Designing a small binder for asymmetrical bis(5'-nucleosyl)-tetraphosphatase

The binder covers a varied stretch of this enzyme's surface, where histidine-rich and aromatic loops lie beside strands bearing lysines and an arginine. The binder is a helical protein of 94 residues. All structures and outcomes here are computed predictions, not measurements.

Target sequence: MALRACGLIIFRRRLIPKVDNTAIEFLLLQASNGIHHWTPPKGHVEPGESDLQTALRETQEEAGIDAGQLTIIEGFRKELNYVAWEKPKTVIYWLAEVKDYDVEVRLSREHQAYRWLGLDEACQLAQFKDMKAVLQEGHQFLCSMAA

Starting binder: PSESSEEEYFRQLEQAMREFKEIYDEAMRGGDKEKLKRKLRKLLKKFGFDDRDSLDDFLHNMRQQWNIPEEDFQKFKKIVMKVFDEIMEEKKKR

Predicted starting complex, target first:
């Protein structure tokens, strides 16, 4: 049976006063275990959940951000597929904008830190090729919308 | 002078990838299975892997970093996950 995890690439827009423009910042969480790598919130689908319900639940559990505090960006859905310990694994990401720039992030025990990061720093901390590609594609999608 | 937390994070990540790669190479050369499992046990404990998703993400990244064919890597993953499960079972008995 395939493993299925769903998450949100959560972002906010910071105003750049001198240029009268915005900068996109992504939320990454640092794992409390292992090599402490940085990822968006995500988790496994539970019985009876849709993929999006999973992503929203895991975001609330891991970052303390409720669905009502987010706007899901239509038109962006990225699927990663690979083999995880003898089984196919699928990870699905959507983009979600926080409604309030100053949203409070409350971590669970699974994560020890969080940061709001521009694309370049987010990719540096994420490190993994697939995650970097997802962040880059999400950023490009958001930039194409702002026109 | 102090190292930035980013530099320490990147150094730890690189070290973990290199140490796992060395065990992978030994495994592909037909190394002693019990010796490989002892090395993996030490490594998994050294880097504090206690969550399947985190270990899985790390192994996936390692494979991509070193361009290891998926088929060859699956044999290595079986050994790693068996050792991981044994460690987790030991923790449950405490």
């Amino acid at each position: 049976m395939a493993l299925r995890a769903c998450g949100l690439i959560i972002f906010r827009r910071r105003l750049i006063p001198k240029v009268d423009n915005t900068a996109i910042e992504f939320l990454l969480l640092q794992a409390s275990n292992g090599i402490h790598h940085w990822t968006p919130p995500k988790g496994h689908v539970e019985p009876g959940e849709s993929d999006l319900q999973t992503a929203l639940r895991e975001t609330q559990e891991e970052a303390g951000i409720d669905a009502g505090q987010l706007t899901i960006i239509e038109g962006f859905r990225k699927e990663l597929n690979y083999v995880a310990w003898e089984k196919p694994k699928t990870v699905i990401y959507w983009l979600a904008e926080v409604k309030d720039y100053d949203v409070e992030v409350r971590l669970s025990r699974e994560h020890q830190a969080y940061r709001w990061l521009g694309l370049d720093e987010a990719c540096q901390l994420a490190q993994f090729k697939d995650m970097k590609a997802v962040l880059q594609e999400g950023h490009q999608f958001l930039c194409s919308m702002a026109a | 002078p102090s190292e930035s937390s980013e530099e320490e994070y990147f150094r730890q990540l690189e070290q973990a990838m290199r140490e796992f790669k060395e065990i992978y190479d030994e495994a592909m050369r037909g190394g002693d299975k019990e010796k490989l499992k002892r090395k993996l046990r030490k490594l998994l404990k050294k880097f504090g892997f206690d969550d399947r998703d985190s270990l899985d993400d790390f192994l996936h990244n390692m494979r991509q970093q070193w361009n290891i064919p998926e088929e060859d890597f699956q044999k290595f993953k079986k050994i790693v996950m068996k050792v991981f499960d044994e460690i987790m079972e030991e923790k449950k008995k405490r």

Each variant makes swaps in the running best, initially the starting binder, and is compared with it.

Problem: Are G48N, in a binder loop, and K77Q, in helix 4, favourable together?

Solution: Yes, predicted binding improves, and both carry forward. Asn48 keeps glycine's backbone hydrogen bond to target Gly34 and adds a hydrogen bond to target Asn33. Gln77 gives up lysine's bond to the target's Val83 backbone and only grazes that area. The new loop bond may help, but neither swap is tested alone.

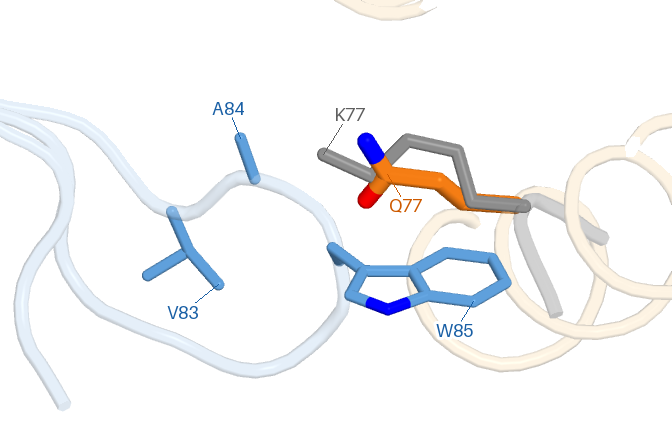
K77Q beside target Val83, Ala84 and Trp85, with the old side chain gray, the new one orange and target residues blue. These views use one predicted model apiece and draw its polar contacts as dashes; only those that persist from model to model count as bonds in the text.

Problem: If you try N48I in that loop with N61R in helix 3, what would you anticipate?

Solution: A large predicted decline, so both are dropped. Asn48 bonds to target Asn33 and Gly34, while Asn61 meets target Phe128 and the Lys129 backbone. The variant cannot be placed reliably. Lost polar bonding or arginine's bulk could be responsible.

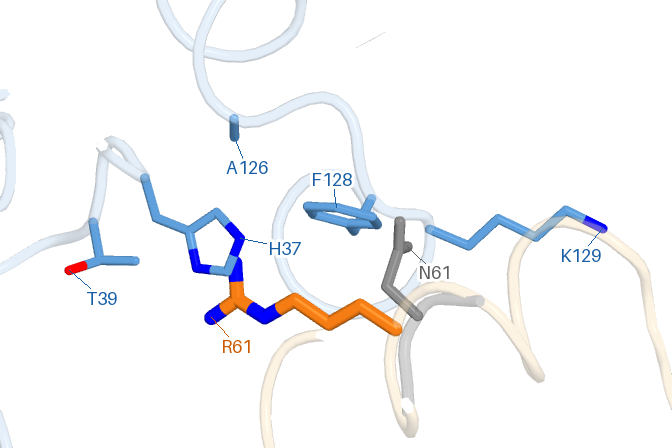
N61R near target His37, Phe128 and Lys129.

Problem: Does E70Y, in helix 4, represent an improvement?

Solution: No; predicted binding is about the same, and Glu70 stays. Glutamate only brushes target Val83, whereas tyrosine rests against it and hydrogen-bonds to the target's Glu86 backbone. These added contacts bring no clear benefit.

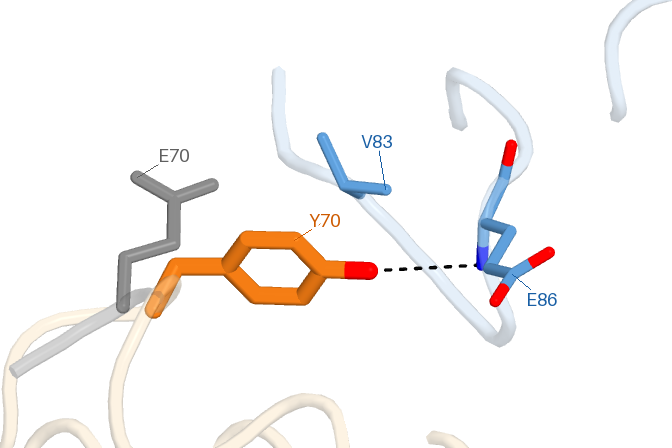
E70Y with target Val83 and Glu86.

Problem: Would Y9L, in helix 1, be worth keeping?

Solution: No, predicted binding falls sharply. Tyr9 nestles among target His36, His37, Trp38 and Leu125, and hydrogen-bonds to the Leu125 backbone. With leucine, no dependable binding arrangement emerges. Leucine lacks both the ring and the hydroxyl that probably anchor tyrosine here.

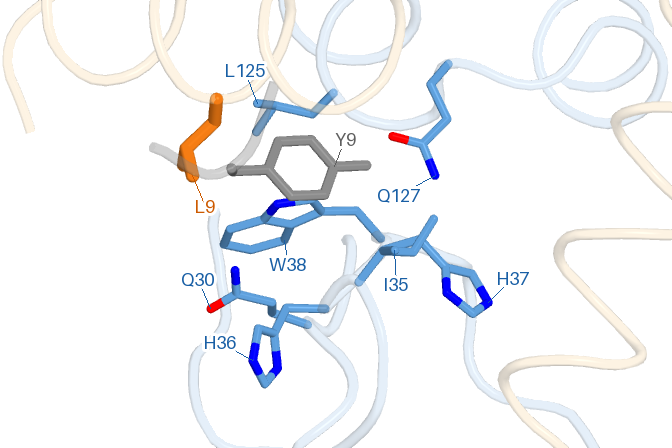
Y9L among target His36, His37, Trp38 and Leu125.

Problem: Could you say whether Q12R, in helix 1, is favourable?

Solution: Yes, it is predicted to be favourable and joins the running best. Glutamine only skims target His36. Arginine lies along target Ile35 and His36 and hydrogen-bonds to the Gly34 backbone, so its longer reach probably helps secure this loop. Binder Phe47 also gains a backbone bond to target Gly34, although binder Phe49 leaves target Ile35.

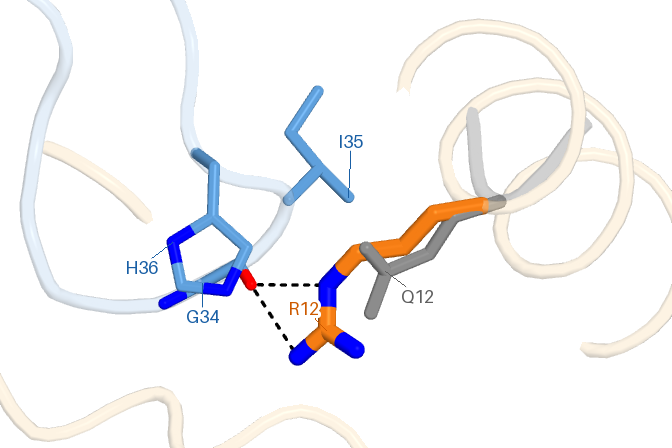
Q12R beside target Gly34, Ile35 and His36.

Problem: What would you expect from K78R in helix 4?

Solution: Essentially no predicted change, so Lys78 stays. Both residues form a salt bridge, a pairing of opposite charges, with target Glu86. Arginine also leans against that glutamate, to no evident advantage.

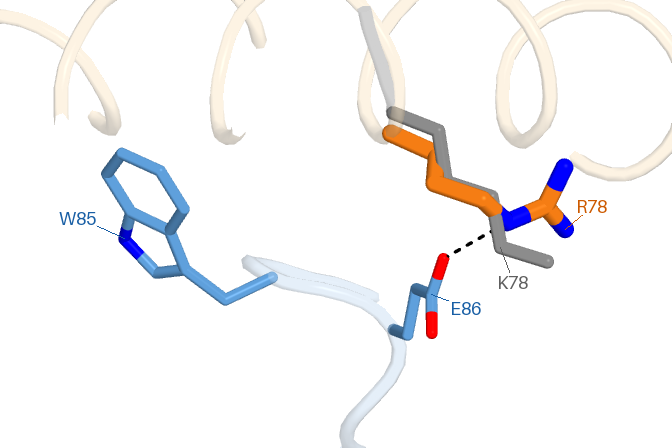
K78R near target Trp85 and Glu86.

Problem: Is E6D, in helix 1, an improvement?

Solution: Yes, a predicted improvement, and it is kept. Both acids form a salt bridge with target Arg115. The shorter aspartate may hold that pairing with less flexibility, but the contacts do not explain the gain.

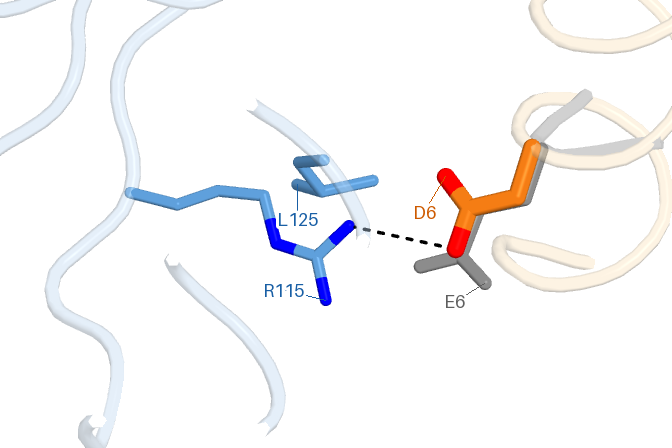
E6D with target Arg115 and Leu125.

Problem: Would F47H in helix 2 and D57F in helix 3 be worth adopting together?

Solution: No, predicted binding declines. His47 loses phenylalanine's backbone bond to target Gly34. Phe57 reaches target His37, Thr39 and Phe128, but forfeits aspartate's salt bridges with target Lys42 and Lys89 and its hydrogen bond to Tyr82. Binder Arg12 also loses its hold on the target loop. Removing an acid beside lysines is plausibly costly, though either swap could be at fault.

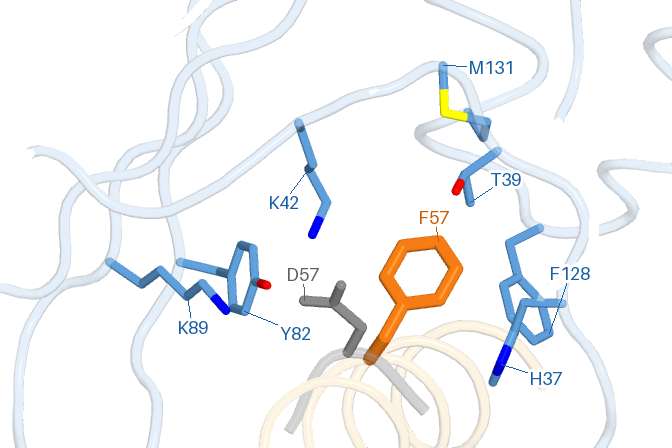
D57F near target His37, Lys42, Tyr82, Lys89 and Phe128.

Problem: Are D56A and D57E, neighbours in helix 3, a favourable pair?

Solution: Yes, the prediction is favourable, and both carry forward. Ala56 gives up a salt bridge with target Lys89 and lightly touches Ala84. Glu57 retains the bridge to target Lys42 but lets go of Lys89 and Tyr82. Meanwhile, binder Met17 and Phe58 settle against target Phe128. Better hydrophobic packing may outweigh the lost polar contacts, though neither swap can be credited alone.

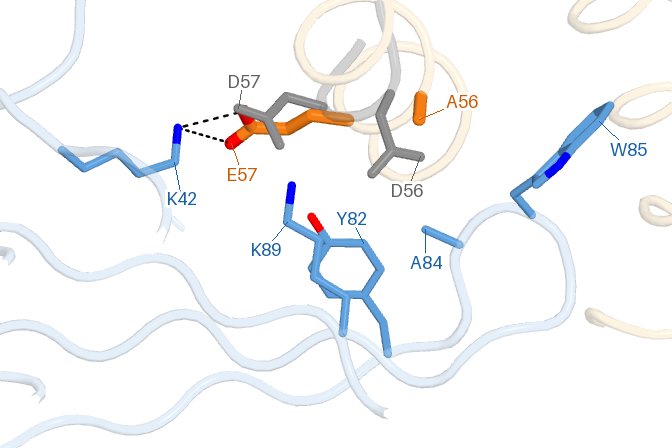
D56A and D57E with target Lys42, Tyr82, Ala84, Trp85 and Lys89.

Problem: If you try L13Y in helix 1, what outcome would you anticipate?

Solution: A predicted decline, so Leu13 stays. Tyrosine touches the same target residues as leucine: Ile35, Gln127 and Phe128. Despite some new contacts elsewhere, binder Met17 loses target Phe128, suggesting that the larger ring disturbs the neighbouring fit.

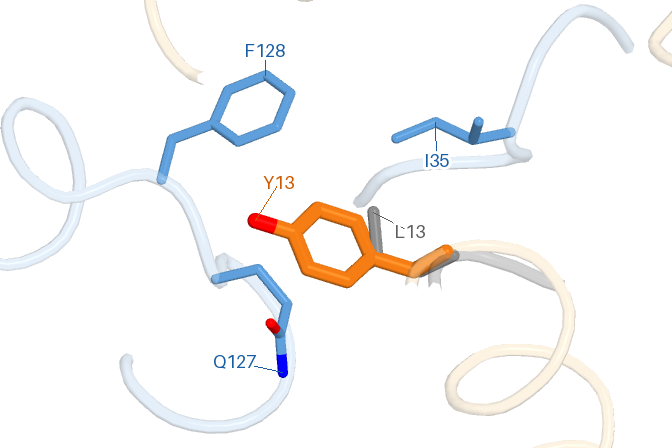
L13Y among target Ile35, Gln127 and Phe128.

Problem: Does M81I, in helix 4, improve on the running best?

Solution: Yes, predicted binding improves, and Ile81 is kept. Like methionine, it sits against target Trp85. Binder Leu55 and Leu59 now meet that tryptophan too, and the backbone of binder Arg52 hydrogen-bonds to it. The shorter, branched side chain seems to let helix 3 close around the ring.

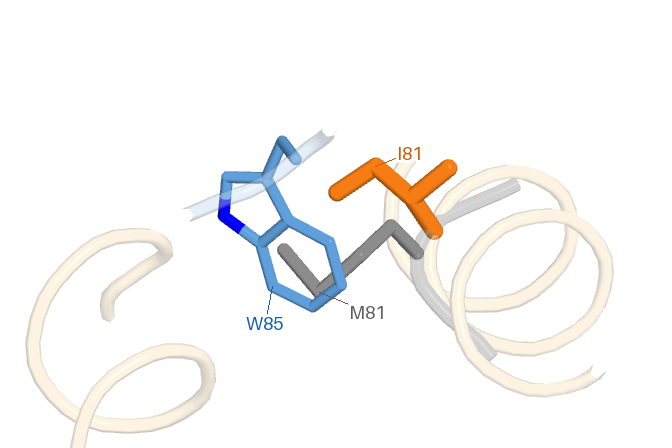
M81I against target Trp85.

Problem: Would Y9S and L13F, both in helix 1, be worth keeping?

Solution: No, binding is predicted to decline. Ser9 hydrogen-bonds to the target's His36 backbone but loses tyrosine's broad packing and its bond to Leu125. Phe13 keeps leucine's partners, while binder Met17 again loses target Phe128. An underfilled site at 9 and crowding at 13 could both contribute.

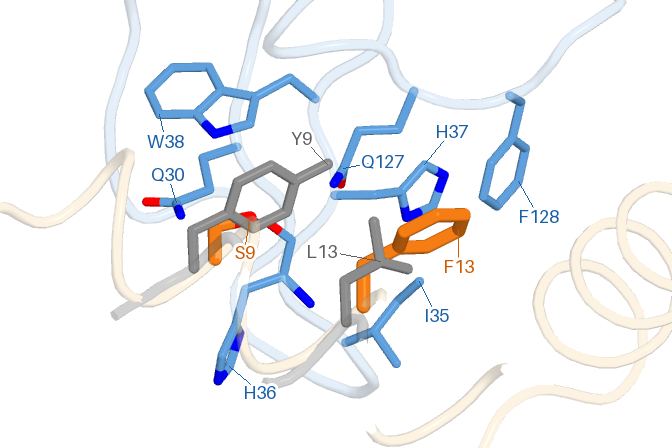
Y9S and L13F near target Ile35, His36, Trp38, Gln127 and Phe128.

Problem: Is L13P, in helix 1, a favourable swap?

Solution: No, it is predicted to be strongly unfavourable and is dropped. Proline still meets target Ile35 and Gln127 but loses Phe128, and binder Tyr9 detaches from target His37 and Leu125. Proline cannot donate a backbone hydrogen bond, so it probably distorts the helix that positions Tyr9.

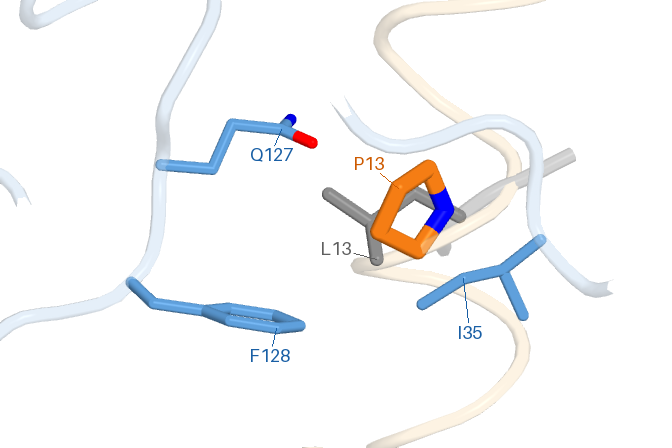
L13P with target Ile35, Gln127 and Phe128.

Problem: What would you anticipate from Y9H with M17E, both in helix 1?

Solution: A decline in predicted binding, so neither is kept. His9 touches target His36 and bonds to the Ile35 backbone, but loses tyrosine's contacts with His37, Trp38 and Leu125. Glu17 abandons methionine's contact with target Phe128, and binder Arg12 slips off target Ile35 and His36. Either the smaller ring or a charge beside a hydrophobic patch might be responsible.

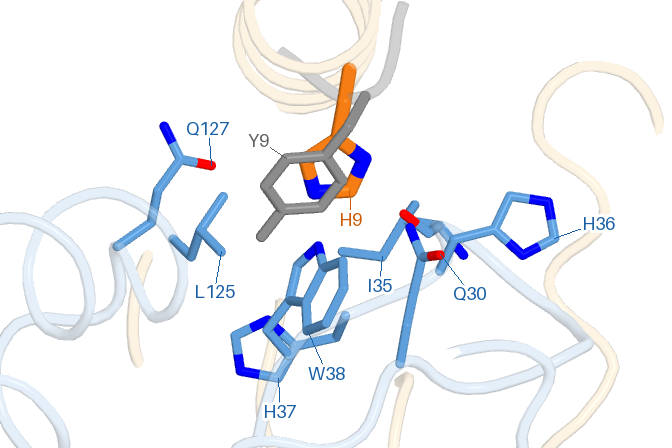
Y9H among target Ile35, His36, His37, Trp38 and Leu125.

Problem: Does K78G, in helix 4, represent an improvement?

Solution: No; predicted binding is neither better nor worse, and Lys78 stays. Glycine loses lysine's packing and salt bridge with target Glu86 and makes no lasting contact. Together with K78R, this suggests that the bridge contributes little.

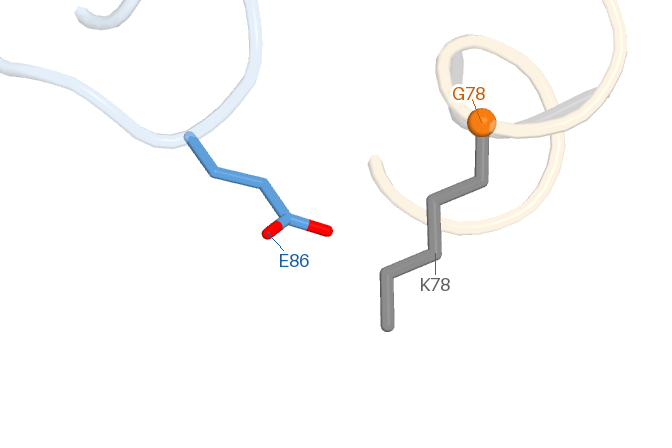
K78G beside target Glu86.

The best design overall carries E6D, Q12R, G48N, D56A, D57E, K77Q and M81I. It is predicted to bind far better than the start, with a confidently modelled interface.

Final binder: PSESSDEEYFRRLEQAMREFKEIYDEAMRGGDKEKLKRKLRKLLKKFNFDDRDSLAEFLHNMRQQWNIPEEDFQKFQKIVIKVFDEIMEEKKKR

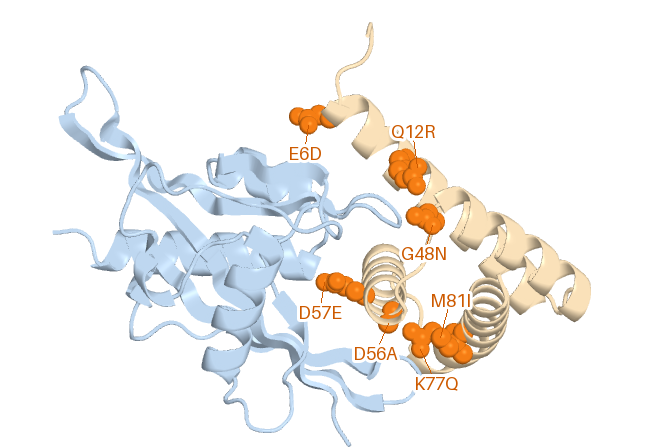
The whole final complex, with the target pale blue, the binder pale orange and side chains that differ from the start as orange spheres.

The predictions favor a binder whose first helix holds Tyr9 against target His36, His37, Trp38 and Leu125, with Leu13 beside target Ile35, Gln127 and Phe128. They also favor aspartate at 6 facing target Arg115, and a long arginine at 12 reaching the target's Gly34 to His36 loop. Around target Trp85, they prefer compact, hydrophobic Ile81, accompanied by binder Leu55 and Leu59.

Support is less direct for Met17 against target Phe128, for Asn48 and Gln77, and for small Ala56 beside an acid at 57 that pairs with target Lys42, since these are only tested in combinations.

The predictions argue against replacing Tyr9, as every variant that does so fares worse, and against an aromatic ring or especially proline at 13. The swaps tried at 70 and 78 make little predicted difference, so an extra contact on this target is not necessarily a useful one.